Student: The target is an amidase from an unclassified Mycobacterium: MTRKHLVWLALGVLVLAGCSTSRPSAGVGAPSVSMSATAPAGPVSGNQVNIDEFAFVPLTLTVAAGTTVTWTNHDEEPHTVAASDGSFRSPGMGTGGTFSHTFSAPGKFDYICSIHPMMHGTVVVTS

The starting binder is a nanobody: QVQLQESGGGLVQPGGSLRLSCAASGTLSRSGGLGWYRQAPGKERELVASINGLGRTYYAESVEGRFTISRDNVKNTLYLQMNSLKPEDTAMYYCRDSRHKSWGQGTQVTVSS

In silico complex, binder last:
Amino acid sequence: MTRKHLVWLALGVLVLAGCSTSRPSAGVGAPSVSMSATAPAGPVSGNQVNIDEFAFVPLTLTVAAGTTVTWTNHDEEPHTVAASDGSFRSPGMGTGGTFSHTFSAPGKFDYICSIHPMMHGTVVVTS
Amino acid sequence: QVQLQESGGGLVQPGGSLRLSCAASGTLSRSGGLGWYRQAPGKERELVASINGLGRTYYAESVEGRFTISRDNVKNTLYLQMNSLKPEDTAMYYCRDSRHKSWGQGTQVTVSS
Repeated sequence: MTRKHLVWLALGVLVLAGCSTSRPSAGVGAPSVSMSATAPAGPVSGNQVNIDEFAFVPLTLTVAAGTTVTWTNHDEEPHTVAASDGSFRSPGMGTGGTFSHTFSAPGKFDYICSIHPMMHGTVVVTS
Repeated sequence: QVQLQESGGGLVQPGGSLRLSCAASGTLSRSGGLGWYRQAPGKERELVASINGLGRTYYAESVEGRFTISRDNVKNTLYLQMNSLKPEDTAMYYCRDSRHKSWGQGTQVTVSS
């Protein structure tokens, strides 16, 4: 079994500096740091979690139902992915190892490394 | 080959507090898992608390809310603050650096009712 690797938010506004300057001020929406699209350049895609430095990255990953998520271990130490509700559990993953799980139903799935339980993460599955 | 030295154990009354320290002969891992374990007579060594390089912590259910793990990277020291001690906390306490796979000699904590 093998694995190893983060996600999202935004807001950005701006506008209305002196009233004399009518930027499309109202339209600036929530200042957007465009949230979703702008993955903060993190190393992750929308369906991958990296395991590095005894941490899951991203801490919270949001995916649609039906998505397969892949964990990849970049540490020298072995790690696992173990759901707190028991719905999935990897074997030990050595360096470069990956584990995949397909999330078919919406929900919030907290998990840990069972070897190093201070390592925790969450997958949020939407409709 | 990091050697670990625990200190701060001793005899304390129930409800008392102790602070354990773990000093290393080399640098404790900044990114690796650091932890405190304990072993009571006749029992297996168990994980009590751990911390990673991002400051995320784990506590065994039996000590949650009473014990606090912390690290001081300047002093290269791992700590365990133990409050509201109970007789059940009586054990030899060990620190461990998972990346270097090192154990210390242990420090005895005795909570005498």

How does it sit?

Tutor: All structures and outcomes here come from computation, not measurement. Numbering runs sequentially along each chain, without an antibody scheme.

The binder's CDR2 covers a largely nonpolar patch. Ser50, Asn52 and Tyr58 surround target Met118, and Asn52 hydrogen-bonds to the backbone of target Phe54. Tyr58 and framework Leu47 meet target Pro117, Leu54 meets target Ala55, and Arg56 lies against target Leu59 and His120. In CDR1, Ser31 touches target Glu53. In CDR3, Ser98 touches target Phe54, while Arg99 forms salt bridges with target Asp75 and Glu77.

Student: What happens with p.Gly33Arg and p.Ile51Tyr in the binder?

Tutor: The design scores below the parent sequence, meaning the best so far. Gly33 grazes target Phe54 and Met118, and Ile51 grazes Met118. The bulkier replacements may not fit, but they yield no reliable pose to check.

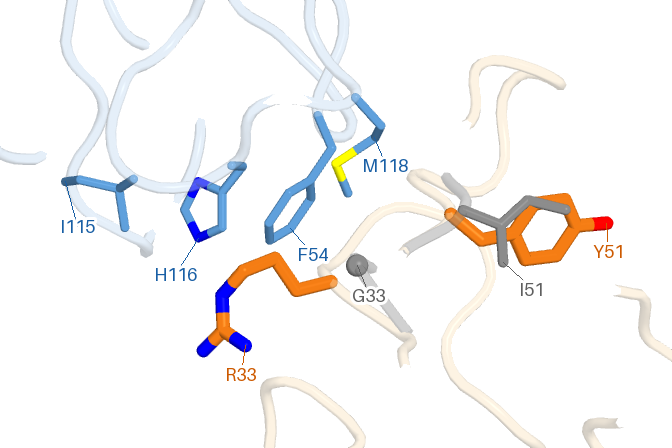
Binder p.Gly33Arg and p.Ile51Tyr overlaid on the parent pose near target Phe54 and Met118, with old side chains gray, new ones orange and target residues blue. Dashes in these pictures mark polar contacts in a single prediction; only those that persist from model to model count as bonds in the text.

Student: And p.Ser50Trp with p.Tyr58Leu?

Tutor: The predicted effect is negative, and the pose is uncertain. Tryptophan could crowd target Met118 where serine fits, while leucine lacks the flat ring covering target Pro117 and Met118.

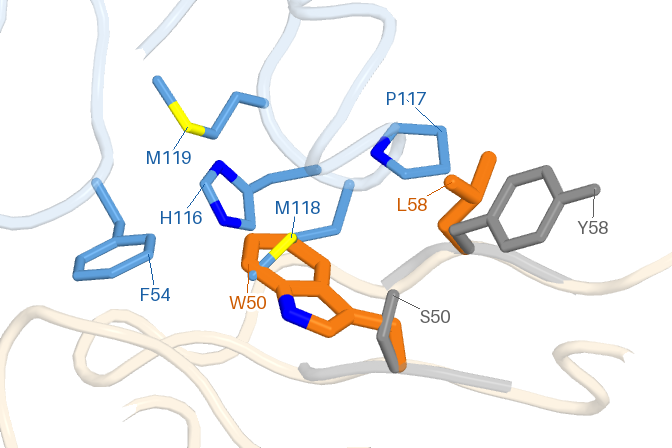
Binder p.Ser50Trp and p.Tyr58Leu overlaid on the parent pose near target Pro117 and Met118.

Student: How about p.Ser31Thr with p.Arg56Asp?

Tutor: This design is less likely to bind, by the model, and has no dependable placement. Aspartate may be too short and charged to replace arginine against target Leu59 and His120, though threonine's added methyl near target Glu53 could also matter.

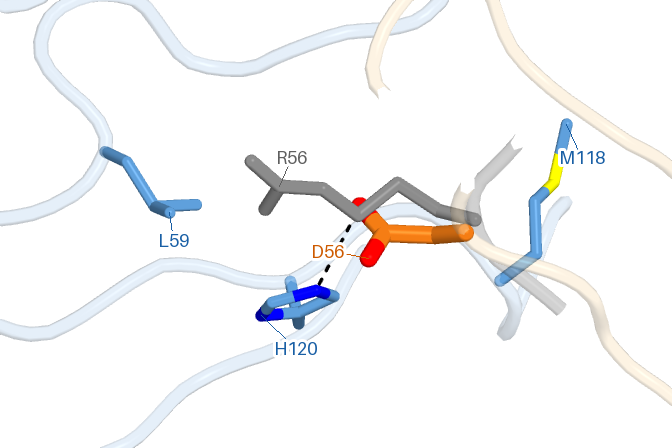
Binder p.Arg56Asp with target Leu59, Met118 and His120.

Student: What about p.Gly33Ala with p.Arg56Gln?

Tutor: It scores far above the parent sequence, so both substitutions carry forward. Alanine's methyl rests on target Phe54 and Met118, which glycine only brushes. Gln56 leaves target Leu59, lies against Met118 and hydrogen-bonds to the His120 backbone, while binder Leu54 now reaches target Leu59. Filling a small gap and adding a hydrogen bond could both help.

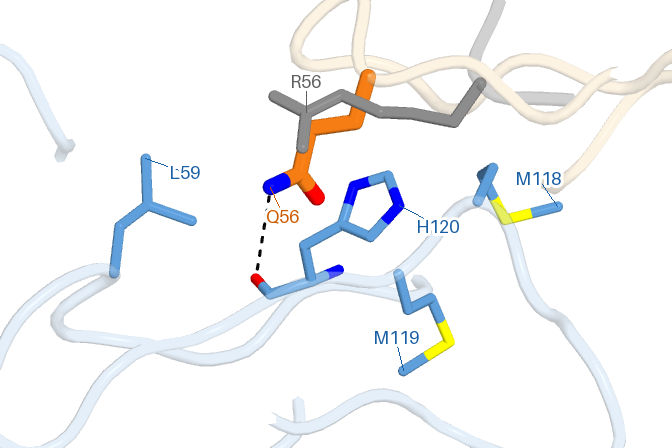
Binder p.Arg56Gln with target Leu59, Met118 and His120.

Student: What does p.Gly32Ile do?

Tutor: Its predicted effect is positive, and it joins the parent sequence. The contacts don't explain why: Gly32 skims target Phe54, Ile32 has no consistent partner here, and binder Ala33 loses target Met118. Replacing flexible glycine might steady CDR1.

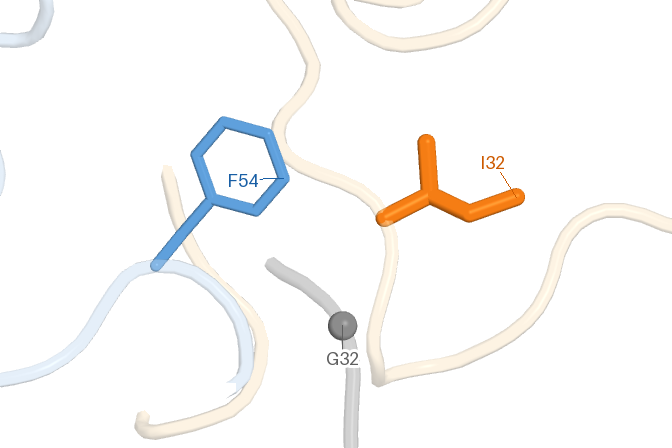
Binder p.Gly32Ile with target Phe54.

Student: And p.Gly55Leu with p.Tyr58Asp?

Tutor: The design falls far below the parent sequence in score, with no trustworthy pose. Binder Gly55 has no regular contact to lose, but Tyr58 covers target Pro117 and Met118, where a charged carboxylate is probably unwelcome.

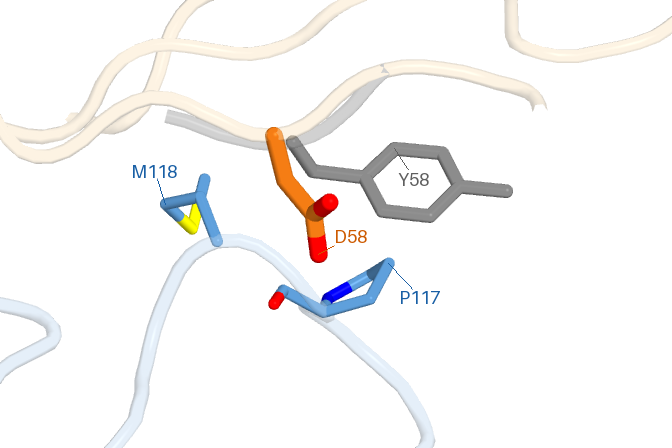
Binder p.Tyr58Asp overlaid on the parent pose near target Pro117 and Met118.

Student: How does p.Gly55Asp with p.Ser98Tyr fare?

Tutor: It is more likely to bind, by the model, and both substitutions stay. Where Ser98 touches only target Phe54, tyrosine spans Phe54, His116 and Met118, and binder Ser50 regains contact with Met118. Asp55, like glycine, makes no lasting contact. The ring's coverage is the plausible cause, although it isn't tested alone.

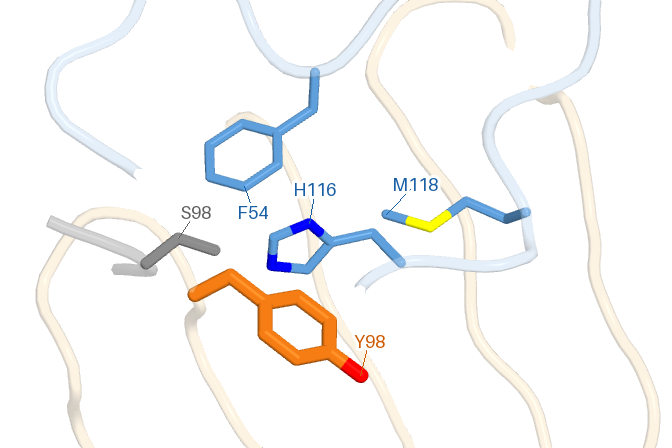
Binder p.Ser98Tyr with target Phe54, His116 and Met118.

Student: What about p.Tyr58Arg?

Tutor: The predicted effect is strongly negative. Arginine abandons target Pro117 and Met118 for His120, and the binder shifts. Its Leu47, Asn52 and Leu54 lose their packing on target Pro117, Met118 and Leu59, respectively. New contacts, from binder Asn52 to target Phe54 and between the backbones of binder Gly53 and target Glu53, don't compensate. This single substitution suggests Tyr58 anchors the pose.

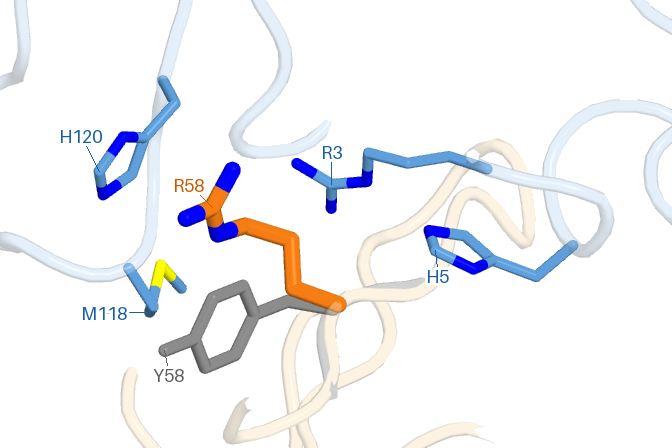
Binder p.Tyr58Arg with target Met118 and His120, the parent binder overlaid on the new pose.

Student: And p.Asn52Glu with p.Tyr58His?

Tutor: Binding is much less likely, by the model, and no clear pose emerges. Glutamate's side chain cannot donate a hydrogen bond to the target Phe54 backbone as asparagine's can, and histidine offers target Pro117 and Met118 a smaller, more polar ring. Either could hurt.

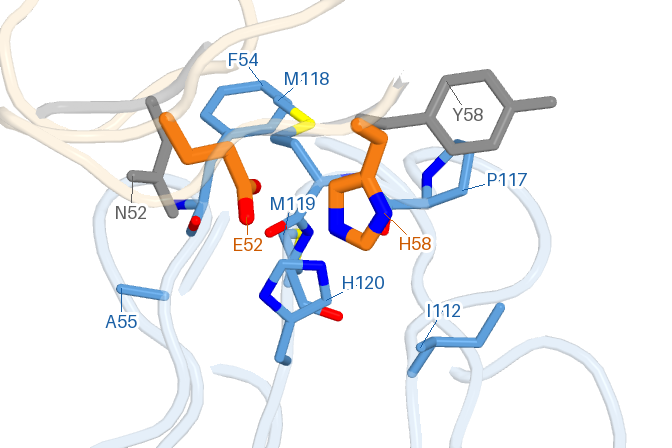
Binder p.Asn52Glu and p.Tyr58His overlaid on the parent pose near target Phe54, Pro117 and Met118.

Student: What comes of p.Tyr58Gly with p.Arg99Ser?

Tutor: That scores below the parent sequence. Glycine hardly reaches target Pro117 and Met118. Serine gives up arginine's salt bridges to target Asp75 and Glu77 and only brushes Phe54. The binder moves, and its Gln56 stops packing against target His120. Lost surface and lost charge pairing probably both contribute.

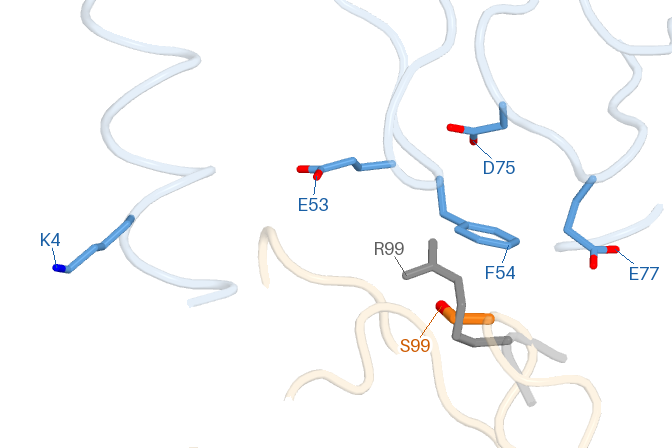
Binder p.Arg99Ser with target Phe54, Asp75 and Glu77.

Student: How about p.Tyr58Phe with p.Tyr98Asn?

Tutor: The predicted effect is heavily negative, leaving the placement unresolved. Phe58 keeps a ring for target Pro117 and Met118, losing only a hydroxyl, whereas Asn98 removes the ring spanning target Phe54, His116 and Met118. I suspect the latter, but the pair can't be separated.

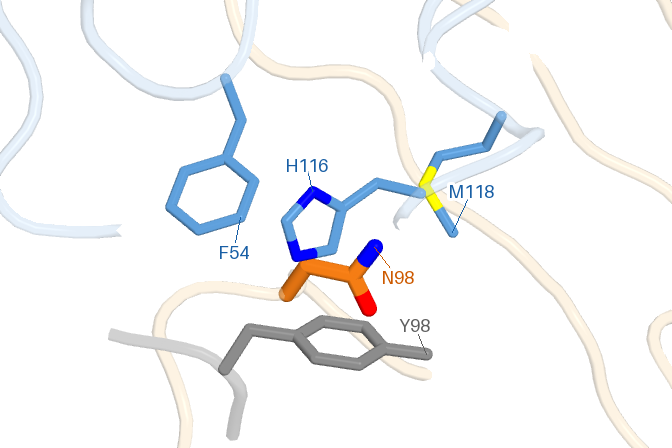
Binder p.Tyr98Asn with target Phe54, His116 and Met118.

Student: And p.Ala33Ser with p.Gln56Ser?

Tutor: It scores far below the parent sequence. Ser33 still meets target Phe54, though with a polar group. Ser56 replaces glutamine's packing and backbone bond at target His120 with hydrogen bonds to His120 and the Met118 backbone. Binder Leu54 loses target Leu59, and binder Arg99 trades its salt bridge with target Glu77 for one with Glu53. New hydrogen bonds apparently don't repay the disturbed fit.

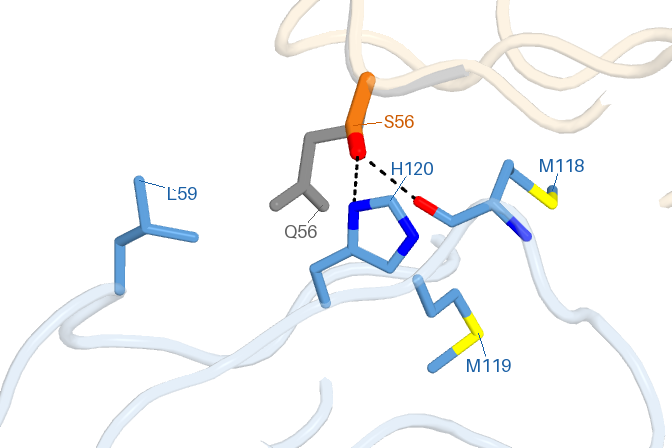
Binder p.Gln56Ser with target Leu59, Met118 and His120.

Student: What about p.Arg30Leu with p.Ala33Glu?

Tutor: The model makes this one less likely to bind. Neither residue at binder position 30 holds a contact, and Glu33 still meets target Phe54. However, binder Arg99 loses its salt bridges to target Asp75 and Glu77, and binder Ile32 loses a contact it has by now with target Glu53. Both substitutions make the binder more negative, which may suit this acidic edge poorly.

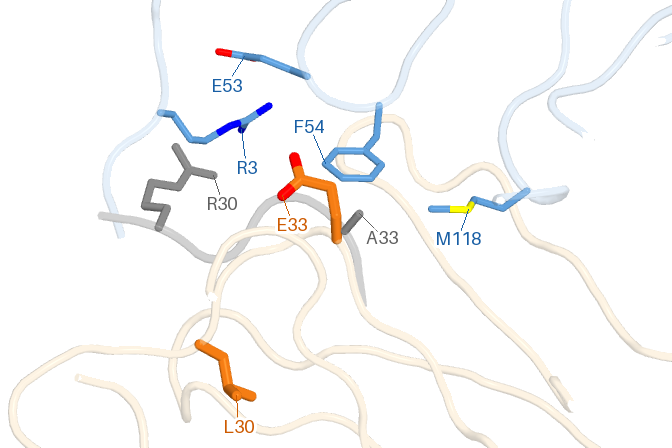
Binder p.Arg30Leu and p.Ala33Glu with target Glu53, Phe54 and Met118.

Student: What does p.Gln56Phe do?

Tutor: Its predicted effect is negative. The ring lies on target Leu59 but cannot replace glutamine's hydrogen bond to the His120 backbone. Binder Leu54 loses Leu59, and binder Ser50 loses target Met118, so the ring seems to displace useful packing.

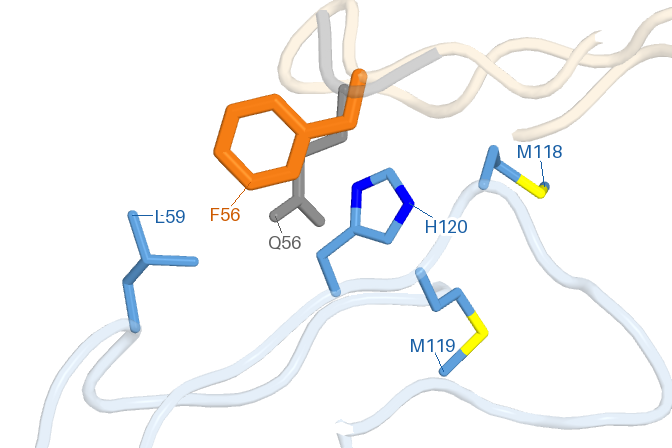
Binder p.Gln56Phe with target Leu59, Met118 and His120.

Student: And p.Asn52His?

Tutor: Alone, it puts the score far below the parent sequence, without a credible pose. Asparagine's compact amide bonds to the target Phe54 backbone while fitting against Met118. Histidine can hydrogen-bond too, but probably has the wrong size or geometry.

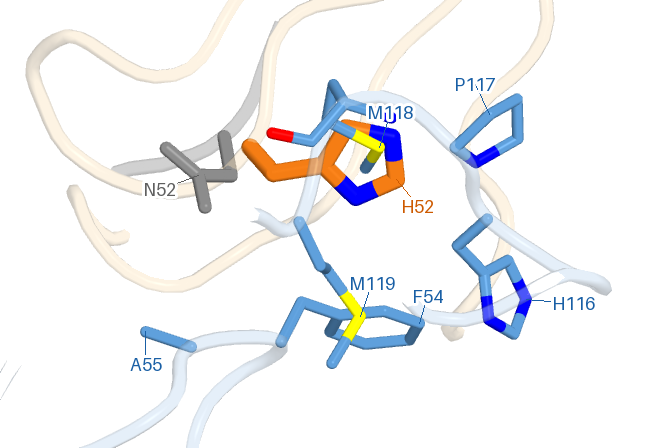
Binder p.Asn52His overlaid on the parent pose near target Phe54 and Met118.

Student: How about p.Asn52Val with p.Gln56Val?

Tutor: By the model, it is far less likely to bind, and its position is uncertain. Valine side chains cannot replace the amides' hydrogen bonds to the backbone at target Phe54 and His120, which may be what aligns CDR2.

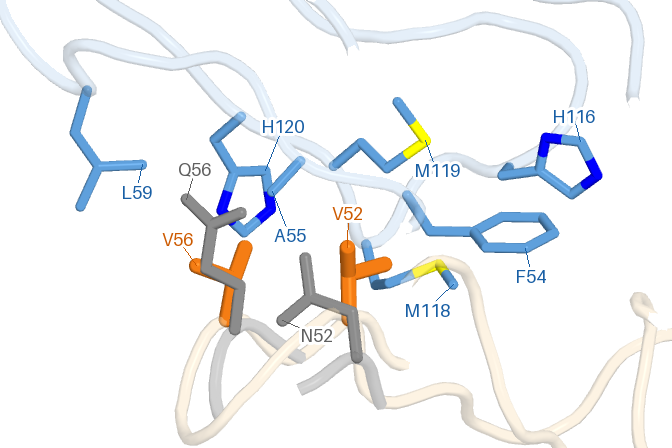
Binder p.Asn52Val and p.Gln56Val overlaid on the parent pose near target Phe54, Met118 and His120.

Student: And p.Gln56Asn with p.Tyr98Phe?

Tutor: The design scores below the parent sequence. Phe98 retains tyrosine's contacts with target Phe54, His116 and Met118. Asn56, one carbon shorter than glutamine, loses the target His120 backbone bond and only skims the surface, while binder Leu54 loses target Leu59. Reach seems the likelier problem, though the missing hydroxyl may count.

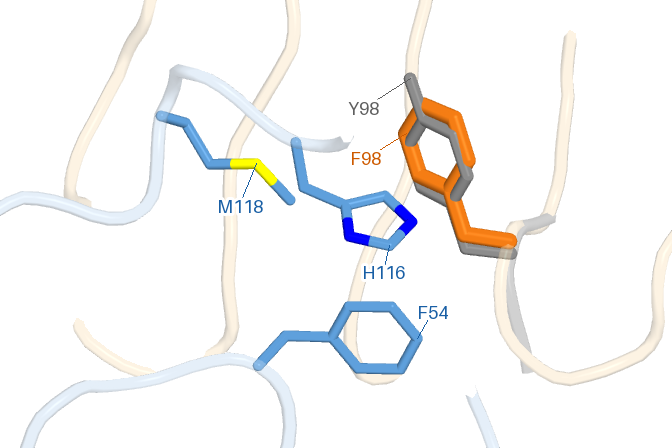
Binder p.Tyr98Phe with target Phe54, His116 and Met118, the parent binder overlaid on the new pose.

Student: Which design is best overall?

Tutor: The one carrying p.Gly32Ile, p.Gly33Ala, p.Gly55Asp, p.Arg56Gln and p.Ser98Tyr. It scores far above the start, with a confidently predicted interface.

Its sequence is: QVQLQESGGGLVQPGGSLRLSCAASGTLSRSIALGWYRQAPGKERELVASINGLDQTYYAESVEGRFTISRDNVKNTLYLQMNSLKPEDTAMYYCRDYRHKSWGQGTQVTVSS

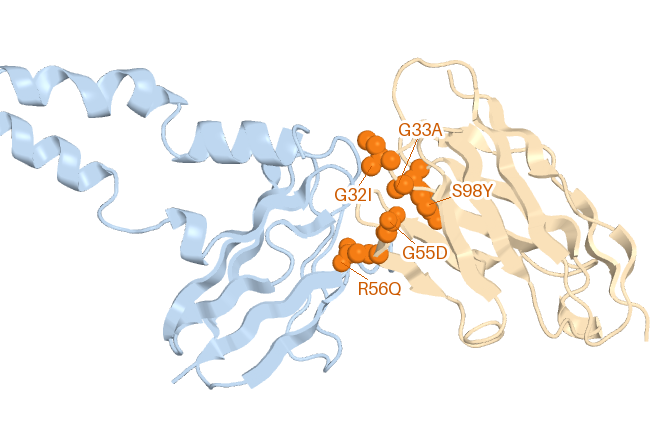
The whole final complex, with the target pale blue, the binder pale orange and side chains that differ from the start as orange spheres.

Student: So what does this target want from a binder?

Tutor: The predictions favor aromatic cover around target Met118, from binder Tyr58 on the Pro117 side and Tyr98 on the Phe54 and His116 side. They favor amides of the right length, binder Asn52 and Gln56, bonding to the backbone at target Phe54 and His120, and a positive Arg99 facing target Asp75 and Glu77.

Small Ala33 and Ser50 fit close to the target, while binder Leu47, Leu54 and Ile32 add packing at target Pro117, Leu59 and Glu53, respectively.

They disfavor arginine at binder position 58, histidine at 52 and phenylalanine at 56. Less certainly, because the evidence comes from paired substitutions, they argue against bulk at 33 or 50, shortening 56, removing the ring at 98, and adding negative charge near the target's acidic edge.